The starting design is a nanobody that sits against a helical stretch of its target, a PemK/MazF family toxin from Negativicoccus succinicivorans.

Target sequence: MEIGEWEVWWAFVKFEDSSQIKRRPVLILGTGEIAIIAPLTSHEPRKGYVGEYELRSWQKVGLSKPSVIRLSKKGKINSKYLDCKIGVLPGGDIERIKIVMEFHQL

Starting nanobody: QVQLQESGGGLVQAGGSLRLSCAASGNTLSLNTMGWYRQAPGKERELVAGINTNGVAVYADSVKGRFTISRDNAKNTVYLQMNSLKPEDTAVYYCAVLRRVAPGSSRLIMYWGQGTQVTVSS

Computed backbone of the complex, before any changes:
Amino acid sequence: MEIGEWEVWWAFVKFEDSSQIKRRPVLILGTGEIAIIAPLTSHEPRKGYVGEYELRSWQKVGLSKPSVIRLSKKGKINSKYLDCKIGVLPGGDIERIKIVMEFHQL
Amino acid sequence: QVQLQESGGGLVQAGGSLRLSCAASGNTLSLNTMGWYRQAPGKERELVAGINTNGVAVYADSVKGRFTISRDNAKNTVYLQMNSLKPEDTAVYYCAVLRRVAPGSSRLIMYWGQGTQVTVSS
Repeated sequence: MEIGEWEVWWAFVKFEDSSQIKRRPVLILGTGEIAIIAPLTSHEPRKGYVGEYELRSWQKVGLSKPSVIRLSKKGKINSKYLDCKIGVLPGGDIERIKIVMEFHQL
Repeated sequence: QVQLQESGGGLVQAGGSLRLSCAASGNTLSLNTMGWYRQAPGKERELVAGINTNGVAVYADSVKGRFTISRDNAKNTVYLQMNSLKPEDTAVYYCAVLRRVAPGSSRLIMYWGQGTQVTVSS
């Protein structure tokens, strides 16, 4: 299974407020046996938190709802828990996310 | 060393406009993303806008549609055009510039200006 940076995938992840693994969209920020990922949510951006990136291109990516990437919640996951690819971020979103991560040192 | 010189701050009535400038000098060959932060009294410093070498920009939600960031790569200068100013925009505005440690390096060093006061009166 080949994964690429800046791809959006369904993944089986354990959320911080749950003991159960749930299937969630994630952004791939690093590849390998251990992938680096950031979660996506359909909830509004959290006020007062850094790294809440509103993905304007959600339809082009293949998501069914307007989505927010929570860059401050990036973490590691074994790549075997990646399920299937949703799509790839457009270059404009990639550039903006890099700016956000650079300034917030994420 | 990168030195940053801000200008353009001051006192303005609500609804008015200001244009901030920040010129970088010194070791400027590997400059990357440039931007503006602000800090109001009693609050944490927040990112207002950032712009990369290709001209792609990001903005804080509170300033979208009112502020425009731009840069002149030949002059190593970043600008912030601030329109429709509100009293809540009152803050010290700091220029920030990222430089790569070396060509191709993923490591960045952030340099800060001294800040310029913006005061918006009602």

Numbering runs sequentially along each chain, without an antibody scheme. The binder's Thr33, Tyr37, Leu47, Leu98 and Met110 gather around target Phe103. Its CDR2 loop lies over target Glu95, Arg96 and Ile99, while CDR3 also meets target Glu102.

Every structure and effect on binding here comes from computation rather than experiment. Each candidate makes substitutions in the binder and is compared with the reference, the best design so far.

## Candidate 1: G35N

Gly35 in CDR1 only grazes target Phe103. Would G35N strengthen the predicted grip?

Result: No, it weakens greatly, and the reference stays. No reliable pose emerges. Glycine has no side chain, so it may leave room that the target's ring needs.

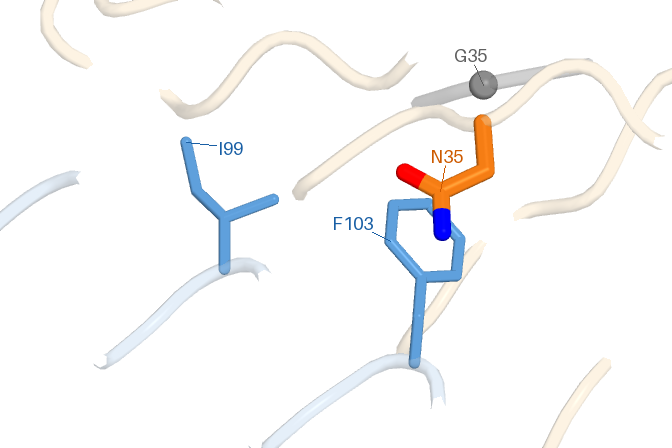
G35N laid onto the earlier pose near target Ile99 and Phe103, with the old residue gray, the new one orange and target residues blue. Here and below, any dashes link polar atoms that lie close in one sampled model; the description keeps to bonds found in a majority of the models.

## Candidate 2: V56F and L98F

Val56 in CDR2 rests on target Glu95, and Leu98 in CDR3 on target Glu102 and Phe103. Does V56F with L98F improve predicted binding?

Result: Yes, and this becomes the reference. Phe56 spreads across target Gly92, Glu95 and Arg96. Phe98 keeps leucine's partners, while binder Met110 loses target Phe103. Broader coverage of the helix may help, but neither substitution can be credited alone.

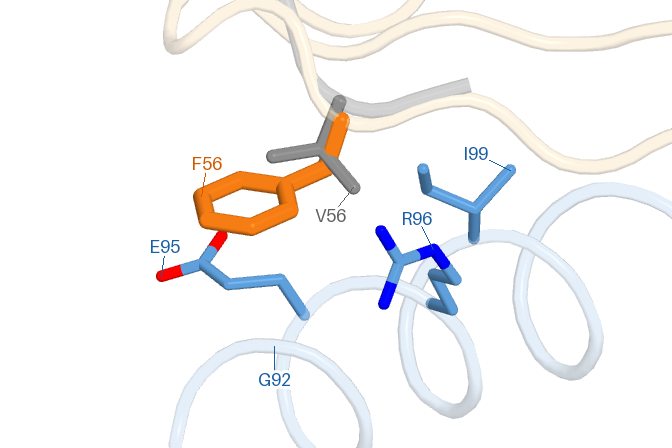
V56F with target Gly92, Glu95, Arg96 and Ile99.

## Candidate 3: G50M

Gly50 in CDR2 brushes target Ile99 and Phe103. Is G50M likely to gain or lose affinity?

Result: A large loss is predicted, so the reference holds. The binder's placement becomes uncertain. Methionine suits hydrophobic neighbours chemically, but probably cannot fit here.

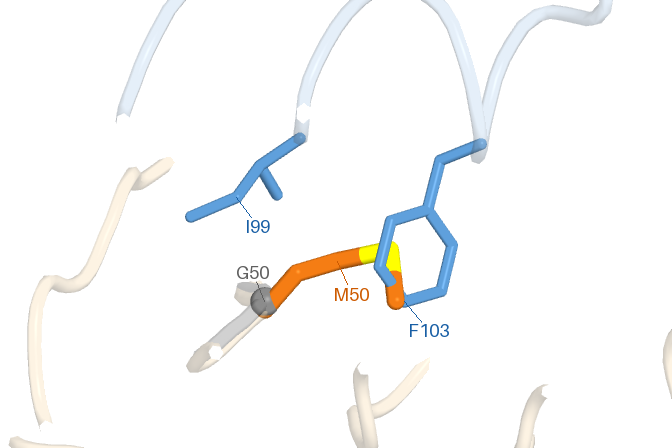
G50M on the earlier pose, beside target Ile99 and Phe103.

## Candidate 4: N52T

Asn52 in CDR2 hydrogen-bonds to target Glu95 and lies against target Ile99. Would N52T tighten the modelled grip?

Result: No, it is far weaker, and the substitution is dropped. No dependable pose is found. Threonine is polar too, but its shorter, branched side chain may miss the carboxylate.

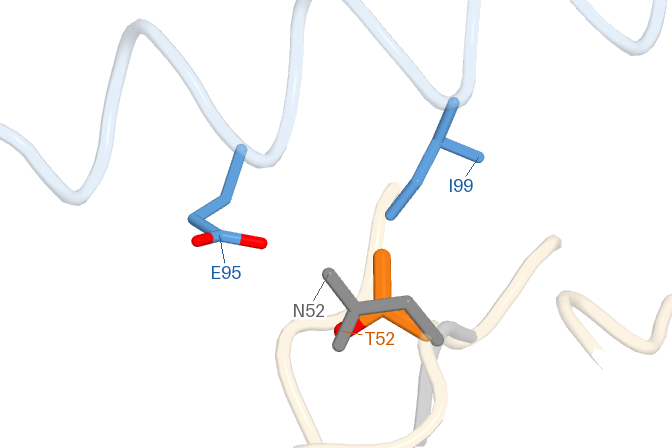
N52T on the earlier pose, beside target Glu95 and Ile99.

## Candidate 5: G50L and L108K

Gly50 lightly meets target Ile99 and Phe103, while Leu108 in CDR3 leans on target Glu102. Does G50L with L108K bind better in the model?

Result: No, predicted binding declines sharply, and neither is kept. The complex has no clear arrangement. Lysine could pair with glutamate, but crowding at position 50 may mask any benefit.

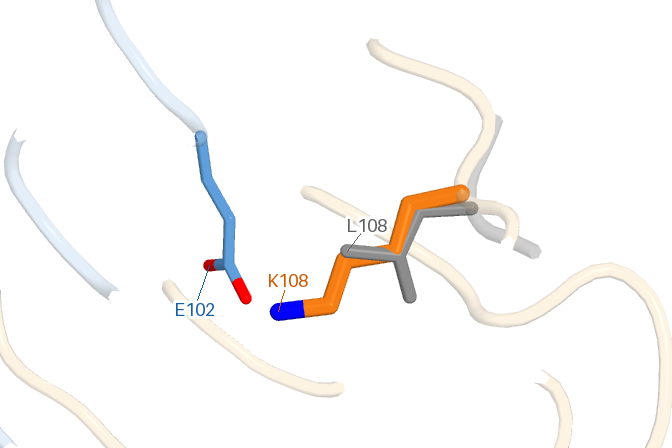
L108K on the earlier pose, beside target Glu102.

## Candidate 6: F56Y and A57P

Phe56 covers target Gly92, Glu95 and Arg96, and the backbone of neighbouring Ala57 hydrogen-bonds to that arginine. Should F56Y with A57P raise or lower affinity?

Result: Predicted affinity falls steeply, and the reference stands. The pose shifts: Tyr56 meets target Glu102, Pro57 has no lasting contact, and binder Thr33 leaves target Ile99. Proline may distort the backbone, though tyrosine's added hydroxyl could also be responsible.

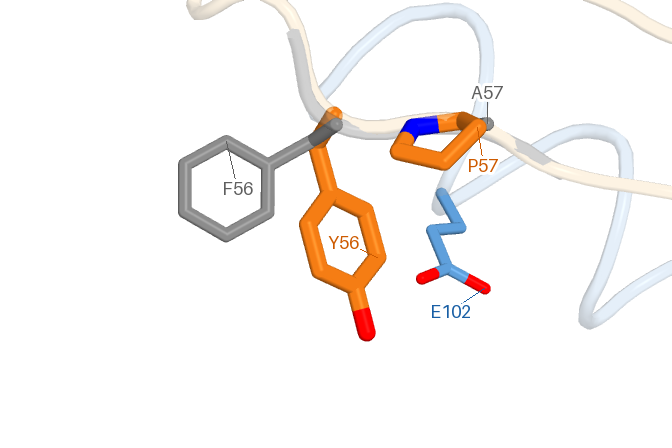
F56Y and A57P with target Glu102, the old binder laid onto the new pose.

## Candidate 7: T33Y

Thr33 in CDR1 touches target Ile99 and Phe103 and hydrogen-bonds to target Glu102. Would T33Y strengthen the predicted hold?

Result: Yes, and it becomes the reference. Tyr33 lies against target Lys98, Ile99, Glu102 and Phe103. The ring's wider packing apparently outweighs the lost hydrogen bond.

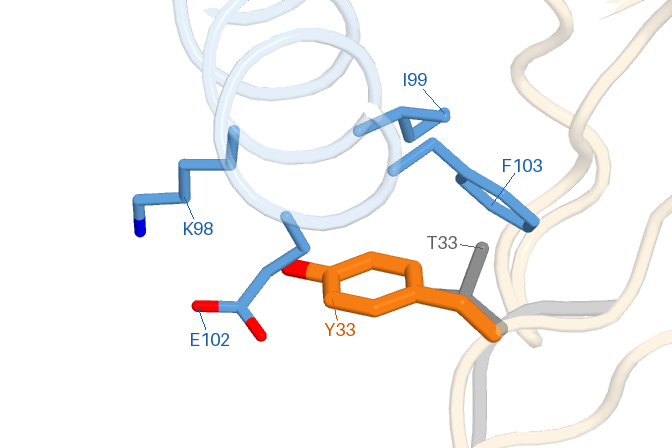
T33Y with target Lys98, Ile99, Glu102 and Phe103.

## Candidate 8: N52E

Asn52 still hydrogen-bonds to target Glu95 and contacts target Ile99. Does N52E improve computed binding?

Result: No, it declines severely, leaving the reference unchanged. The pose is unreliable. Glutamate probably repels target Glu95 and, like threonine, lacks the amide that makes the original bond.

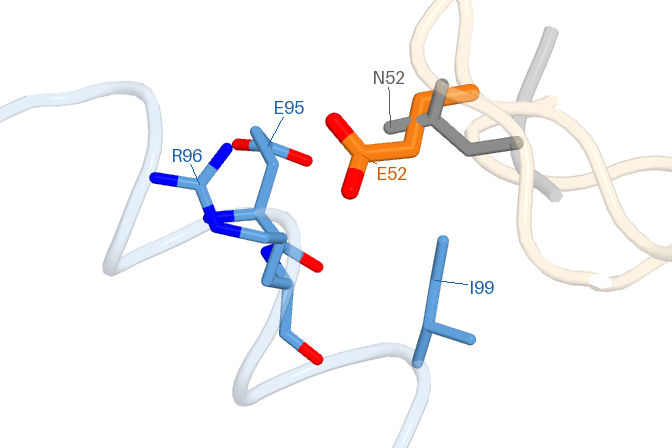
N52E with target Glu95, Arg96 and Ile99.

## Candidate 9: F98L

Binder Phe98 presses against target Glu102 and Phe103. Is F98L, a return to the starting residue, likely to gain or lose affinity?

Result: A large loss is predicted, and Phe98 stays. Leu98 makes no persistent target contact. Since leucine reaches both partners in the starting design, its fit may depend on the surrounding residues.

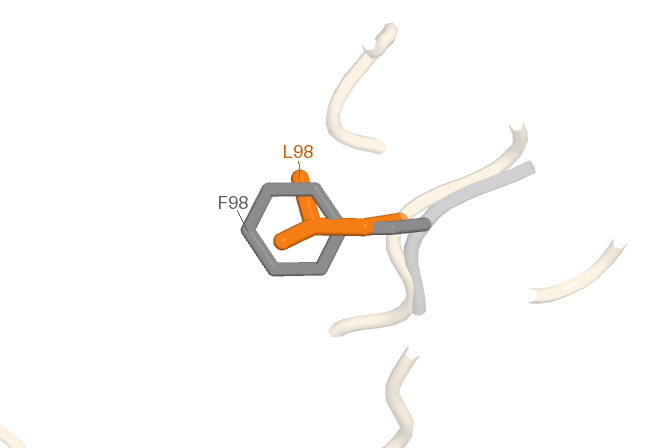
F98L, the old binder laid onto the new pose, with no target residue near enough to draw.

## Candidate 10: F98N

Binder Phe98 has the same partners, target Glu102 and Phe103. Would F98N firm up the predicted grip?

Result: No, it weakens greatly and is set aside. No trustworthy pose appears. A small polar amide is probably a poor replacement for hydrophobic surface beside the target's ring.

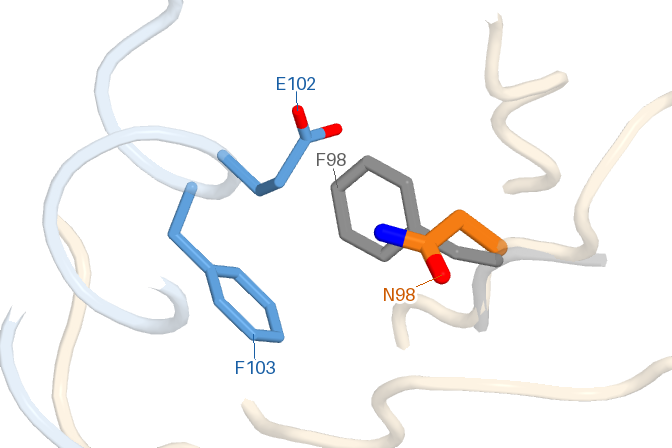
F98N on the earlier pose, beside target Glu102 and Phe103.

## Candidate 11: V58Y and F98L

Val58 in CDR2 nestles against target Arg96, Ile99 and Val100, and binder Phe98 against target Glu102 and Phe103. Does V58Y with F98L improve predicted binding?

Result: No, it drops sharply, and the reference remains. The binder finds no settled position. Tyrosine may be too bulky, but F98L alone already does badly, so its effect is unclear.

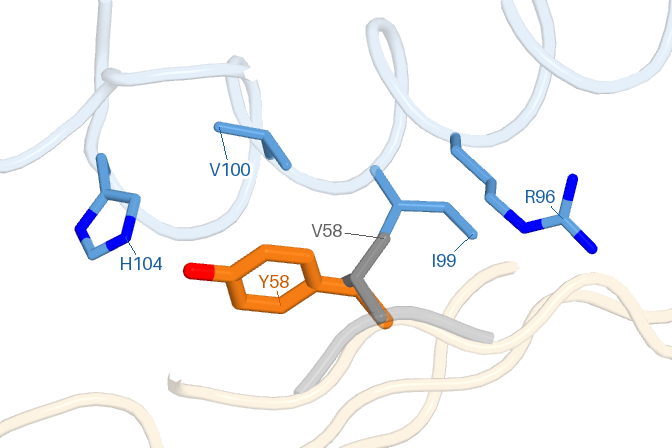
V58Y on the earlier pose, beside target Arg96, Ile99, Val100 and His104.

## Candidate 12: F98L and S106R

Binder Phe98 contacts target Glu102 and Phe103, whereas Ser106 in CDR3 has no regular partner on the target. Is F98L with S106R likely to gain or lose affinity?

Result: A gain is predicted, making this the reference. Leu98 meets both target residues, and binder Met110 regains target Phe103. Only S106R separates this from candidate 9, yet Arg106 makes no stable target contact, so the contacts do not explain its benefit. An effect on loop shape or charge is possible.

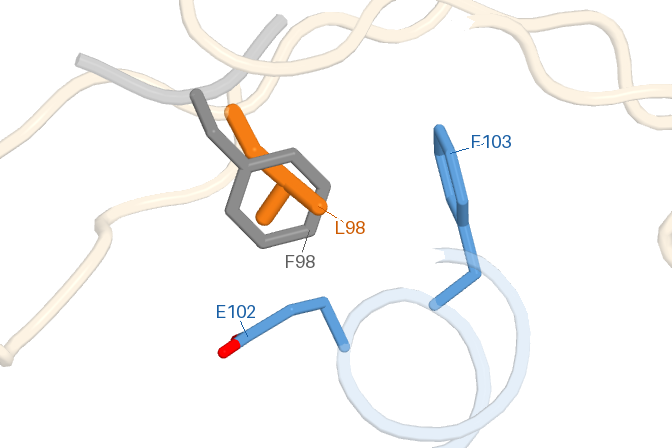
F98L with target Glu102 and Phe103.

## Candidate 13: G50F and L98Y

Gly50 skims target Ile99 and Phe103, and Leu98 rests on target Glu102 and Phe103. Would G50F with L98Y strengthen the modelled grip?

Result: No, it is far weaker, and both are discarded. The pose is undetermined. Crowding at position 50 would fit the methionine and leucine results, while Tyr98 cannot be judged separately.

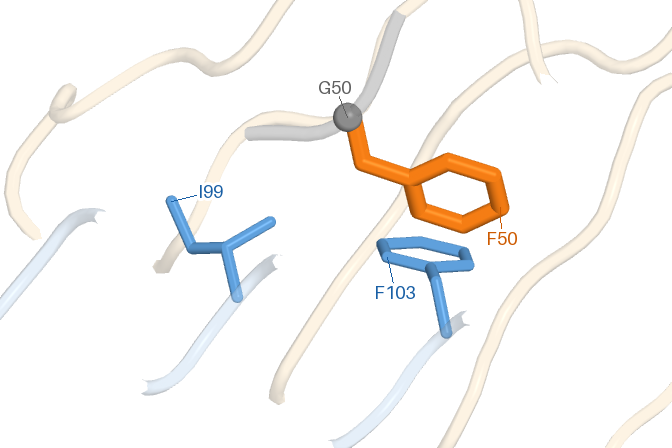
G50F on the earlier pose, beside target Ile99 and Phe103.

## Candidate 14: N54W and V58M

Asn54 in CDR2 just reaches target Glu95, while Val58 sits against target Arg96, Ile99 and Val100. Does N54W with V58M improve computed binding?

Result: No, it declines steeply, and the reference holds. No credible pose forms. Both side chains grow, and either could push CDR2 off the helix.

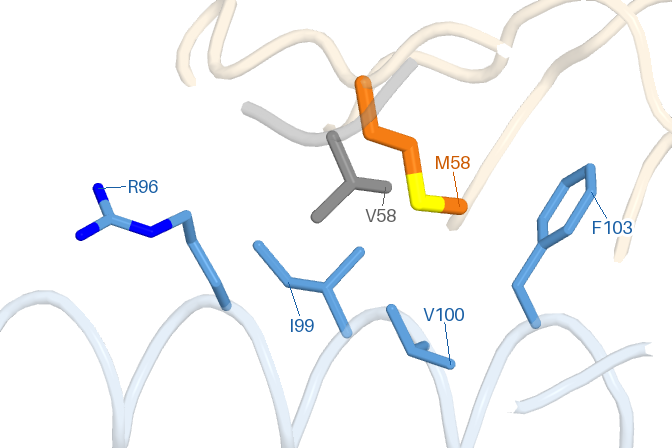
V58M with target Arg96, Ile99, Val100 and Phe103.

## Candidate 15: V58L

Val58 keeps its contacts with target Arg96, Ile99 and Val100. Should V58L alone raise or lower affinity?

Result: Predicted affinity falls greatly, so valine stays. The binder cannot be placed with confidence. Leucine is also hydrophobic, which suggests that valine's compact shape matters, consistent with the tyrosine and methionine candidates.

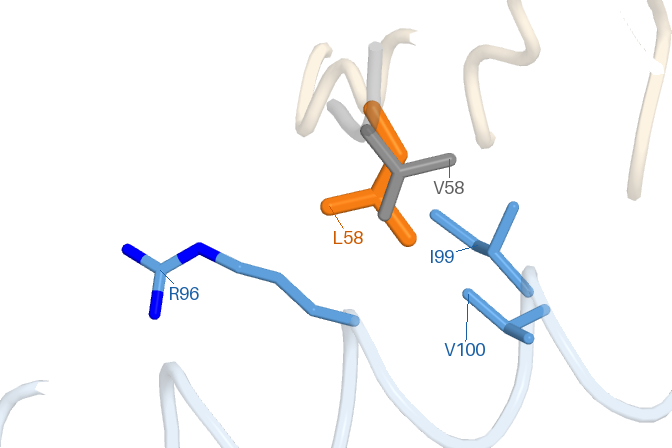
V58L with target Arg96, Ile99 and Val100.

## Candidate 16: G35L

Gly35 lies at the edge of target Phe103. Would G35L strengthen the predicted grip?

Result: No, it weakens severely and is not kept. Again the pose is uncertain. Hydrophobic leucine fares badly just as polar asparagine does, pointing to size rather than polarity.

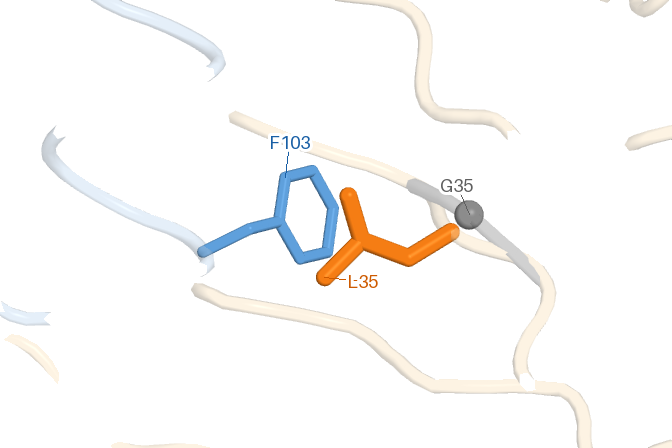
G35L on the earlier pose, beside target Phe103.

## Candidate 17: G35S

Gly35 makes only glancing contact with target Phe103. Does G35S improve predicted binding?

Result: No, it declines sharply, and the reference stands. There is no reliable pose. Even serine may be too large, or the backbone may need glycine's flexibility.

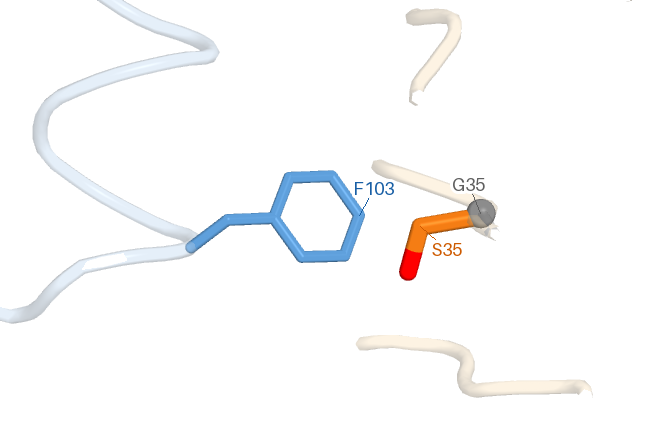
G35S on the earlier pose, beside target Phe103.

## What the predictions favor

The best design is candidate 12, which carries T33Y, V56F and S106R, with Leu98 restored. It has a confidently modelled interface and far better predicted binding than the start.

Final sequence: QVQLQESGGGLVQAGGSLRLSCAASGNTLSLNYMGWYRQAPGKERELVAGINTNGFAVYADSVKGRFTISRDNAKNTVYLQMNSLKPEDTAVYYCAVLRRVAPGSRRLIMYWGQGTQVTVSS

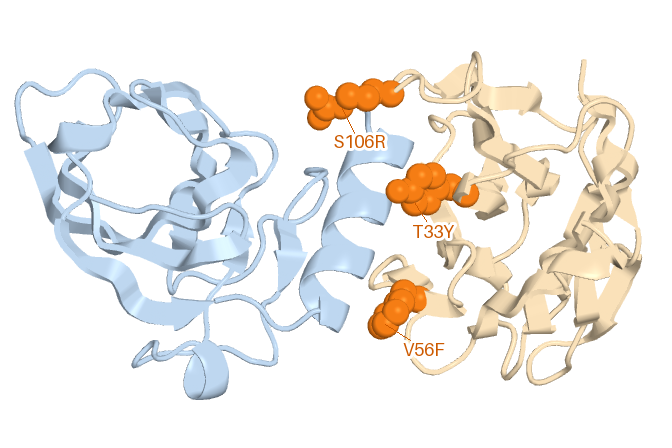
The whole final complex, with the target pale blue, the binder pale orange and side chains that differ from the start as orange spheres.

The predictions favor a close, largely hydrophobic fit around target Ile99 and Phe103. Binder Tyr33 covers both, along with target Glu102. Binder Tyr37, Leu47, Leu98 and Met110 surround target Phe103, with Tyr37 also hydrogen-bonding to its backbone, and binder Leu108 adds packing on target Glu102. Binder position 98 accepts leucine or phenylalanine depending on context, with leucine favored alongside Arg106.

In CDR2, the favored design has Phe56 over target Gly92, Glu95 and Arg96, the Asn52 amide bonded to target Glu95, and compact Val58 against target Arg96, Ile99 and Val100. The predictions argue against replacing binder Gly35 or Gly50, enlarging Val58, putting threonine or an acid at 52, placing asparagine at 98, or pairing Tyr56 with Pro57.